# Fitting an antibody Fv to a DinB superfamily protein

The starting design is an antibody Fv modelled with both chains against a DinB superfamily protein from Flavobacteriales.

Target: MRKEDLSKTEFNPYYQTYIDKSGDLTLHSGLKINGDKTIAFLESIPEEKLEYRYVEGKWTIKEIILHLIDTERIFAYRALCIARHDQSVFPGFDQDEYVVQSNANQRHIDSLIDEYKAVRHSTIILFGSMLSTDLCRIGTASESDISPRAIAFITIGHENHHCDIIKERYL

Starting design: VH: QVQLQQSRAELARPGASVKMSCKASGYTSGDYIIQWVKQRPGQALEWIGYIDIDTDSTKNNQKFKDKATLTADKSSSTAYMQLSSLTSDDSAVYYCARRTPDNVYWGQGTTLTVSS VL: DIVLTQSPAILSVTPGDSVSLSCRASQSISRYLHWYQQRSHESPRLLITYASKLKSGIPSRFSGNGSGTDFTLNINSVETEDFGMYFCQQMFDLAFTFGGGTKLEIK

The two are predicted to dock like this:
């Protein structure tokens, strides 16, 4: 499956820009290859930059990394539930409050990267277990329709977006 | 949380140009797509266009393609709108706005008065 | 291009009346419609998201329904603070398209 297979009704239009940033790979290859690329990039970040804020009030790089991890867990949970025919309506989450409560800056970068790796591995296995019909199933998050396959491309595009921000504004 | 702070009211003469700003504050993981909206007194809200602060990508309502120029400064998270060749029809309140899946955040508005 | 048509343009009522405001889309927009209230000299205030979800802090006398092309904002027992302009906005794409508005005024 590729991002071009998505119908316009499989995701909130808010996510279109993330899907556009997800690259040209298939869903399964994208999760693996983009994950490896993200890990290599995170490992390359100079230690002195990890708690830098390019403007007062913006996140540090550690906070961005934890935001990626938290977001992927929440998205994977939604994908799991939708694939299982769970009819729940999934709420949004307050990403700013999650970052505030996370204590990300008190963590060592190796711990954050290890958590990223564990979460991505879980995501890869979960999506690898889904049938094509599971991947196309429609559920509801924040009052809008979403499919597991849309979630996968949003996850890839979202991490690329934040990696680009780190490159352009922090390094 | 997210707040959009717009520049102060402007007074201008016909034929001039003005540039107004919209500064986004707070944390966000989403794209910084800033919408611009015009409202003349007692009139409907008119969509002008949007800009993605991160990429400088824009889309304009065709009605405003020669009137409004959208730019951004990603280091300060600020969007700008320049209105050119001003006429009395440009006298209005101009809003910036930003959407998320759960909300739409509005700036306080910038009033432009064009008079001779 | 998505066009939103609001009706009526003006609605004159007495406080205590119940009213319905209509918004029609030129194509299906699913439930991707928001409703706003705007009082004189104020920024638009978001009332309803996704056709029917009442925003936190908005009085329960406001409600919304509809999907596809036909949408309704209901105000049960209009209060004096409710007079003003009401706009619908489509959220089906990234463009901020608005209806022409309905003015709710005292009779």
């Amino acid at each position: 499956m590729r991002k071009e297979d998505l119908s316009k009704t499989e995701f909130n239009p808010y996510y279109q820009t993330y899907i556009d940033k997800s690259g040209d790979l298939t869903l399964h290859s994208g999760l693996k290859i983009n994950g490896d690329k993200t890990i290599a990039f995170l490992e390359s970040i100079p230690e002195e930059k990890l708690e830098y804020r390019y403007v007062e009030g913006k996140w540090t790089i550690k906070e961005i990394i934890l935001h990626l991890i938290d977001t992927e867990r929440i998205f994977a949970y939604r994908a799991l539930c939708i694939a299982r025919h769970d009819q729940s309506v999934f709420p949004g989450f307050d990403q700013d409050e999650y970052v505030v409560q996370s204590n990300a800056n008190q963590r060592h970068i190796d711990s954050l990267i290890d958590e990223y790796k564990a979460v991505r591995h879980s995501t890869i296995i979960l999506f690898g277990s889904m049938l094509s019909t599971d991947l196309c199933r429609i559920g509801t998050a924040s009052e809008s329709d979403i499919s597991p396959r849309a979630i996968a491309f949003i996850t890839i595009g979202h991490e690329n977006h934040h990696c680009d921000i780190i490159k352009e504004r922090y390094l | 949380q997210v707040q959009l702070q717009q520049s102060r009211a402007e007074l201008a003469r016909p034929g001039a140009s003005v540039k107004m700003s919209c500064k986004a504050s707070g944390y966000t993981s989403g794209d910084y797509i800033i919408q611009w909206v015009k409202q003349r007194p007692g009139q409907a809200l008119e969509w002008i266009g949007y800009i993605d602060i991160d990429t400088d990508s824009t889309k304009n309502n065709q009605k405003f393609k020669d009137k409004a120029t959208l730019t951004a400064d990603k280091s300060s998270s600020t969007a700008y709108m320049q209105l050119s060749s001003l006429t009395s029809d440009d006298s209005a309140v101009y809003y910036c706005a930003r959407r998320t899946p759960d909300n739409v955040y509005w700036g306080q508005g910038t009033t432009l008065t064009v008079s001779s | 291009d998505i066009v939103l048509t609001q009706s009526p343009a003006i609605l004159s009522v007495t406080p205590g009346d119940s009213v319905s405001l209509s918004c029609r889309a030129s194509q299906s927009i699913s439930r991707y419609l928001h409703w706003y209230q705007q009082r004189s000299h104020e920024s638009p205030r978001l009332l309803i998201t996704y056709a029917s979800k009442l925003k936190s802090g908005i009085p329960s006398r406001f409600s919304g329904n509809g999907s596809g092309t036909d949408f309704t904002l209901n105000i049960n027992s209009v209060e004096t603070e409710d007079f003003g302009m009401y706009f619908c906005q489509q959220m089906f794409d990234l463009a901020f398209t608005f209806g022409g508005g309905t003015k709710l005024e005292i009779k």

Numbering is sequential along each chain. H: and L: mark heavy- and light-chain residues, and unprefixed residues belong to the target. CDR-H1 lies across Trp59, Gln95 and His161, CDR-H2 reaches Arg169, and CDR-H3 rests on Tyr14 and Tyr15. The light chain covers Glu143 to Asp145. All structures and effects on binding here are computed, not measured.

## The heavy-chain loops and the light-chain edge

The first variant is H:Ser29Arg + H:Asp31Glu + H:Ile33Thr + H:Asp54Glu. Originally, H:Ser29 contacts Trp59 and Gln95, H:Ile33 grazes Thr17, and H:Asp31 and H:Asp54 form salt bridges with Lys21 and Arg169, respectively. The variant comes out far behind the start in the prediction. It has no reliable pose, so the cause is unclear.

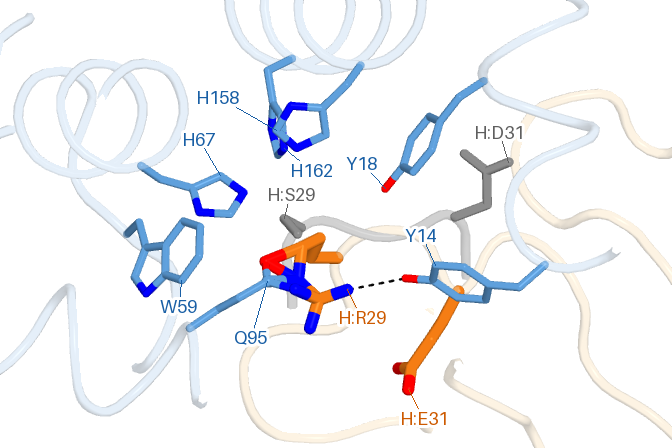
H:Ser29Arg + H:Asp31Glu near Tyr18, Trp59 and Gln95, with old side chains gray, new ones orange and target residues blue. The close-ups each come from a single predicted structure, whose polar contacts are dashed; the text goes by what most predictions agree on, which may be fewer bonds.

In H:Tyr27His + H:Gly30Phe + H:Arg98Phe + L:Leu94Met, the outgoing tyrosine rests on Asp96. The glycine skims Tyr18, Gln95 and His161, the leucine skims Pro13 and Thr17, and the arginine has no stable contact. The predicted effect is negative. Phenylalanine may crowd the glycine's site, but no dependable structure supports that inference.

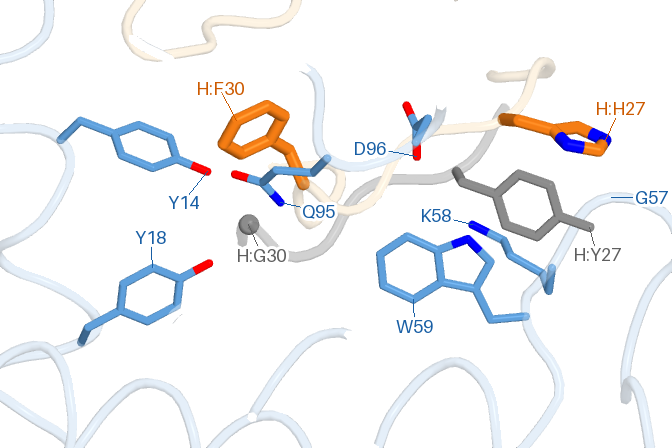
H:Tyr27His + H:Gly30Phe beside Tyr18, Trp59 and Asp96.

H:Gly26Thr + L:Arg31Glu replaces a glycine without a lasting partner and an arginine that bonds to the Glu143 backbone and pairs with Asp145. The prediction is about level. L:Glu31 loses those contacts, but others appear, including a hydrogen bond from L:Thr49 to Glu143, and may compensate. The start remains the parent sequence.

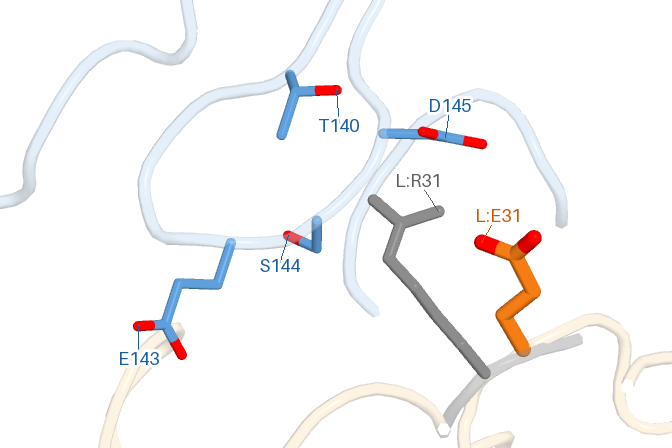
L:Arg31Glu facing Glu143, Ser144 and Asp145.

Next, H:Arg98Asp + L:Tyr32Ala changes the noncontacting arginine and a tyrosine that lies against Ser144 and bonds to the Asp145 backbone. The predicted effect is strongly negative. The Fv cannot be placed reliably, and either substitution could be responsible.

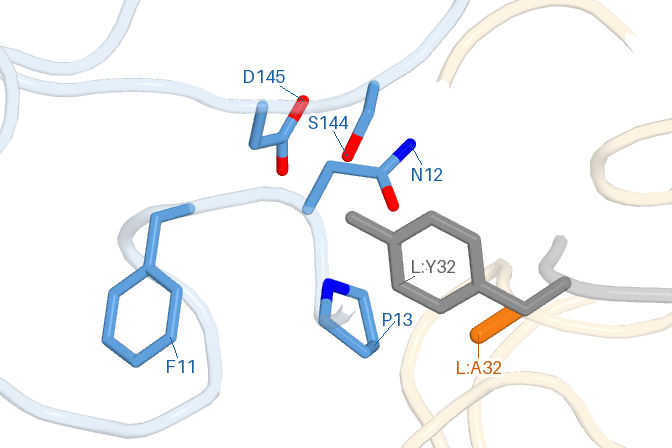
L:Tyr32Ala near Pro13, Ser144 and Asp145.

H:Tyr27Gly + H:Gly30Asp revisits the tyrosine on Asp96 and the glycine near Tyr18. This pair comes out ahead in the prediction and becomes the parent sequence. H:Asp30 hydrogen-bonds to His67, His158 and His162, and through its backbone to Tyr18, while H:Gly27 only brushes the target. A carboxylate plausibly suits these clustered histidines as a hydrogen-bond acceptor, and glycine may help the loop bend, although the two contributions are not separated.

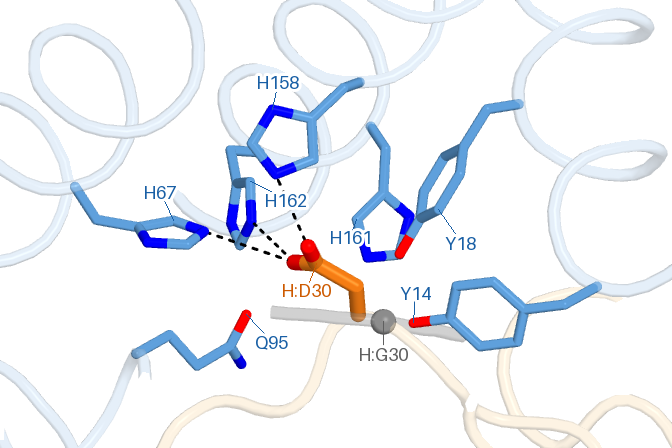
H:Gly30Asp with Tyr18, His67, His158 and His162.

H:Ile33Leu + L:Tyr32Trp alters an isoleucine now against Thr17 and the tyrosine contacting Pro13, Ser144 and Asp145. The variant falls far behind in the prediction. Either new shape might fit poorly, but the pose is too uncertain to tell.

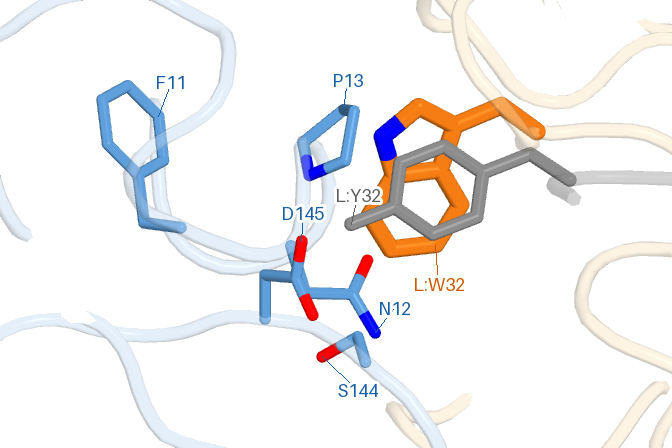
L:Tyr32Trp beside Pro13, Ser144 and Asp145.

## Around Trp59 and Glu143

H:Ser29Leu + L:Lys53Phe replaces a serine that now only grazes Gln95 and His161, and a lysine salt-bridged to Glu143. The predicted effect is positive, and both are carried forward. H:Leu29 nestles among Tyr54, Lys58, Trp59, Ile64, Ile165 and Tyr170, its backbone bonding to His161. L:Phe53 stays against Glu143 without the charge pairing. Filling the largely hydrophobic pocket seems the likelier source of the gain, though neither substitution is tested alone.

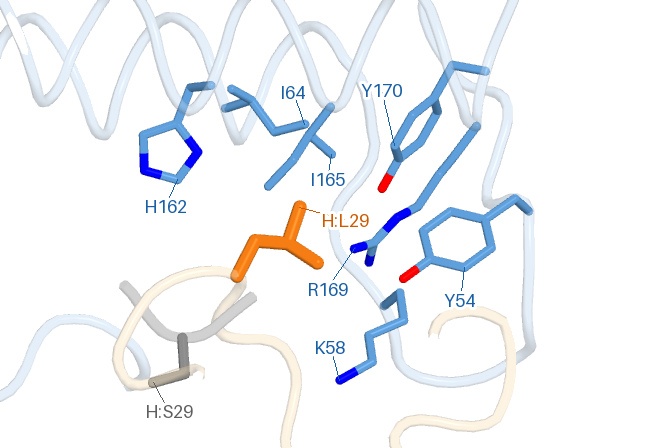
H:Ser29Leu among Tyr54, Ile64, Ile165 and Tyr170.

H:Thr28Ser removes a methyl group from a residue that leans on Trp59 and hydrogen-bonds to Gln95 and, by its backbone, Asp96. The predicted effect is roughly neutral, and the parent sequence keeps threonine. Serine preserves the Trp59 and Asp96 contacts, suggesting that the methyl matters little.

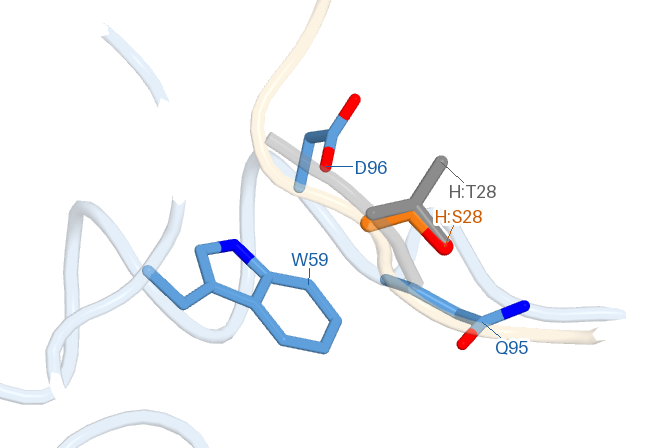
H:Thr28Ser with Trp59, Gln95 and Asp96.

L:Tyr32Phe + L:Phe53Val removes the hydroxyl of the tyrosine bonded to Asp145 and shrinks the side chain on Glu143. The prediction puts this variant far behind. Without a trustworthy pose, the loss cannot be traced to either change.

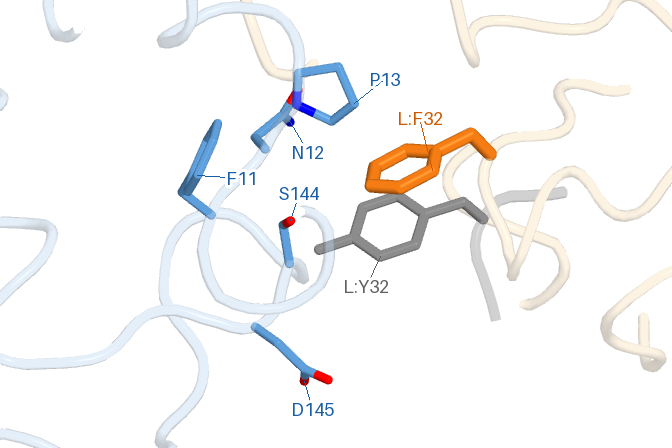
L:Tyr32Phe near Asn12, Pro13 and Asp145.

## The Tyr14 helix and Arg169

H:Asp31Val + H:Asp54Pro exchanges two aspartates, the first now lightly touching Tyr14 and Tyr18, the second paired with Arg169. The predicted effect is negative. Neither replacement holds a target contact, and H:Asp30 loses its bond to His67. Nonpolar side chains may be poorly matched to these polar surroundings.

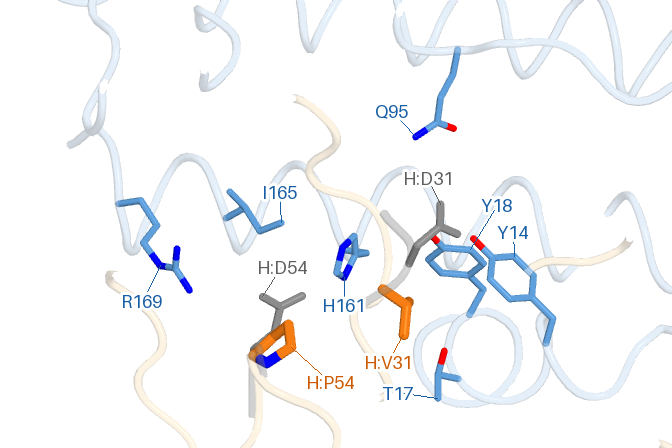
H:Asp31Val + H:Asp54Pro with Tyr14, Tyr18 and Arg169.

H:Asp31Asn + H:Arg99Gln changes the aspartate near Tyr18 and an arginine hydrogen-bonded to Asn12. The variant comes out ahead in the prediction and is adopted. H:Asn31 bonds to Thr17, Lys21 and His161 and settles against Tyr18, while H:Gln99 merely brushes Tyr14. An amide both donates and accepts hydrogen bonds, which may suit this helix, though removing the arginine could also contribute.

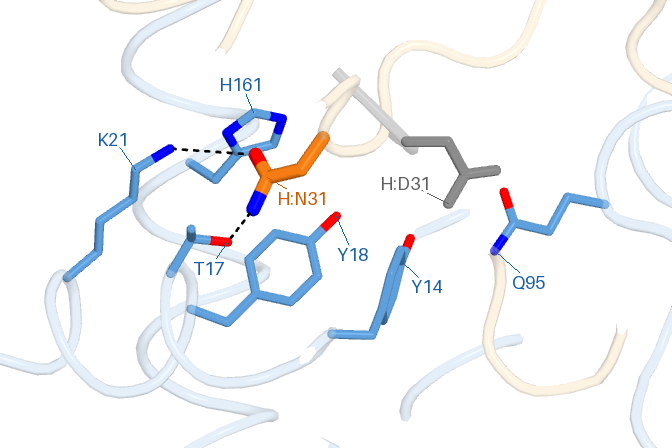
H:Asp31Asn beside Thr17, Tyr18, Lys21 and His161.

H:Asp54Asn neutralizes the salt-bridge partner of Arg169. Its predicted effect is positive, so it joins the parent sequence. H:Asn54 bonds to Arg169 through its backbone, while H:Asn31 gains contacts with Tyr14 and releases Lys21. The salt bridge appears dispensable, and the benefit may come from a shift in how the loops sit.

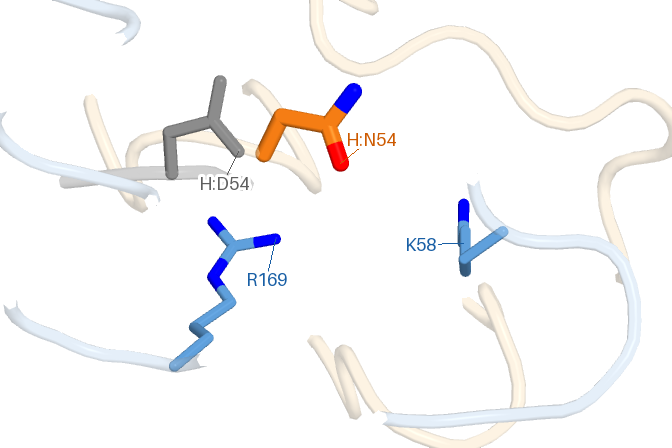
H:Asp54Asn with Lys58 and Arg169, the old binder superimposed on the new pose.

## The histidine cluster and the Pro13 flank

H:Thr28Ile + H:Asp30Ile replaces the threonine contacting Trp59, Gln95 and Asp96, and the aspartate bonded to the histidines and Gln95. The predicted effect is strongly negative. H:Ile28 retains only Trp59, and H:Ile30 lies against Tyr14 and Tyr18. The new packing probably cannot repay the lost hydrogen bonds.

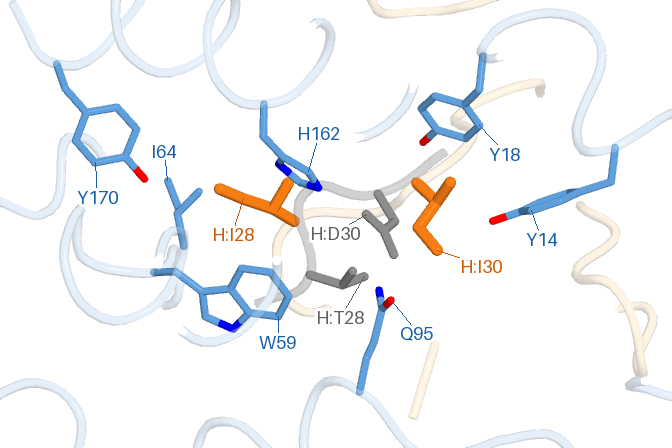
H:Thr28Ile + H:Asp30Ile near Tyr18, Trp59, Gln95 and His162.

H:Thr28Ser + L:Ser30Thr + L:Tyr32Met + L:Met91Ala changes the same threonine and part of the light chain. There, the serine has no regular partner, the tyrosine bonds to the Phe11 backbone and covers Asn12 and Pro13, and the methionine grazes the latter two. The variant comes out ahead in the prediction and becomes the parent sequence. H:Ser28 keeps the threonine's contacts, while the new light-chain residues only skim Thr9, Asn12 or Pro13. These contacts do not explain the gain, but L:Tyr32 is evidently replaceable in this setting.

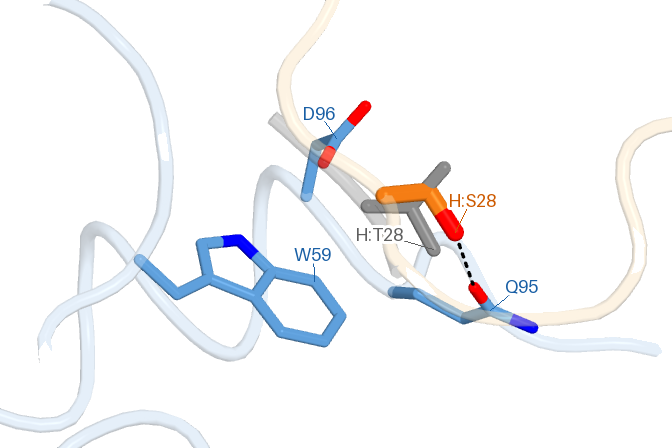
H:Thr28Ser beside Trp59, Gln95 and Asp96.

H:Leu29Ser + H:Asp30Tyr + H:Asn31Trp + L:Phe53Tyr replaces, in order, the partners of the hydrophobic pocket, the histidines, the Tyr14 helix, and Val89 with Glu143. It lands far behind in the prediction. H:Ser29 leaves the pocket and H:Tyr30 moves in, giving up the hydrogen bonds to the histidines. H:Trp31 meets Thr17 and His161, and L:Tyr53 keeps only Glu143. The rearrangement of CDR-H1 is a likely cause.

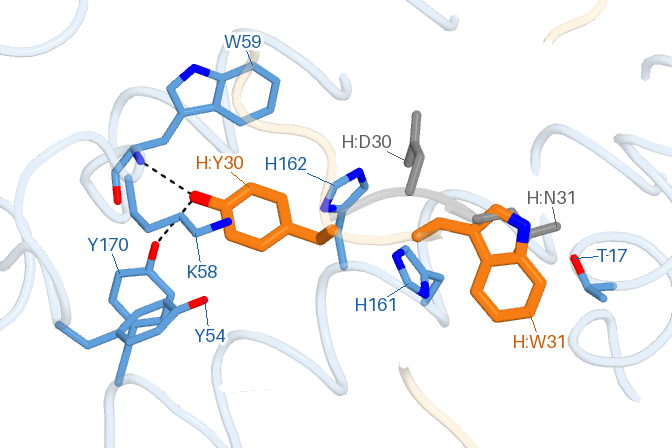
H:Asp30Tyr + H:Asn31Trp with Thr17, Trp59 and His161, the old binder superimposed on the new pose.

H:Asp30Asn + H:Asn31Pro + H:Pro101Leu + L:Leu94Gly again alters the histidine and helix partners, along with a proline on Tyr14 and Tyr15 and a leucine on Pro13. The predicted effect is strongly negative. H:Asn30 bonds to Tyr14, Tyr18 and Gln95 but no histidine, and H:Pro31 offers only packing. H:Leu101 adds contacts, while L:Gly94 nearly loses Pro13. The charge of H:Asp30 may therefore matter, although this variant does not isolate it.

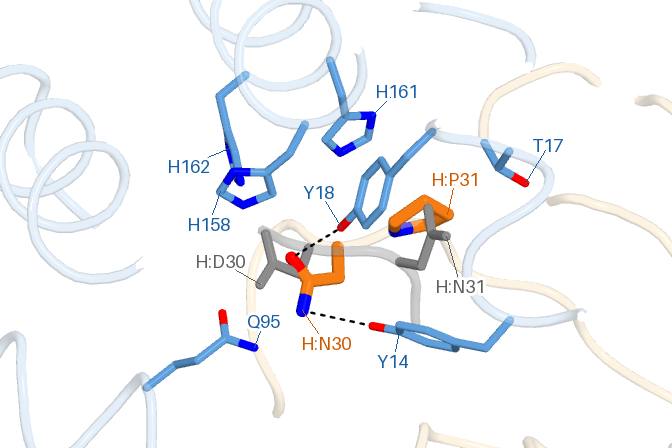
H:Asp30Asn + H:Asn31Pro near Tyr18, Gln95, His158 and His162.

## The whole interface

The best design, far ahead of the start in the prediction, carries H:Tyr27Gly + H:Thr28Ser + H:Ser29Leu + H:Gly30Asp + H:Asp31Asn + H:Asp54Asn + H:Arg99Gln + L:Ser30Thr + L:Tyr32Met + L:Lys53Phe + L:Met91Ala.

Final design: VH: QVQLQQSRAELARPGASVKMSCKASGGSLDNYIIQWVKQRPGQALEWIGYIDINTDSTKNNQKFKDKATLTADKSSSTAYMQLSSLTSDDSAVYYCARQTPDNVYWGQGTTLTVSS VL: DIVLTQSPAILSVTPGDSVSLSCRASQSITRMLHWYQQRSHESPRLLITYASFLKSGIPSRFSGNGSGTDFTLNINSVETEDFGMYFCQQAFDLAFTFGGGTKLEIK

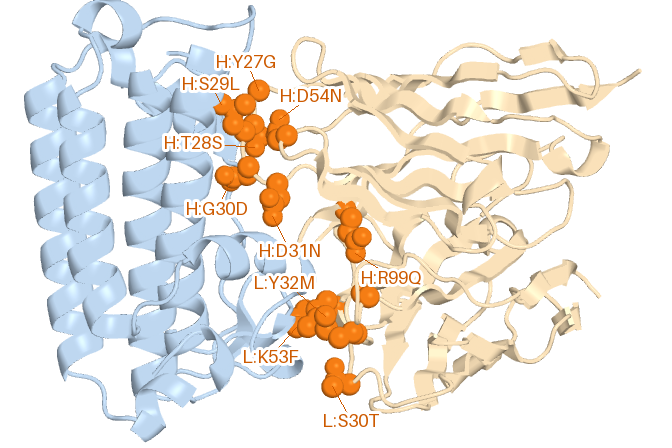
The final complex, with the target pale blue, the binder pale orange and side chains that differ from the start as orange spheres.

The predictions favor an interface centered on CDR-H1: a small hydroxyl residue at H:28 beside Trp59 and Gln95, leucine at H:29 in the hydrophobic pocket, aspartate at H:30 facing the histidines, and asparagine at H:31 against the Tyr14 helix. These preferences are mostly inferred from combined substitutions. Only the advantage of asparagine over aspartate at H:54 is isolated. In support, H:Pro101 lies on Tyr14 and Tyr15, and the aromatic L:Tyr50 and L:Phe53 lie against Glu143.

The predictions disfavor variants with bulky residues at H:30 or without its established carboxylate, and those with nonpolar residues at H:31. L:32 calls for caution, since variants with alanine, tryptophan or phenylalanine fall far behind, while methionine is accepted alongside other changes. Above all, they favor filling the pocket while keeping the neighboring hydrogen bonds intact.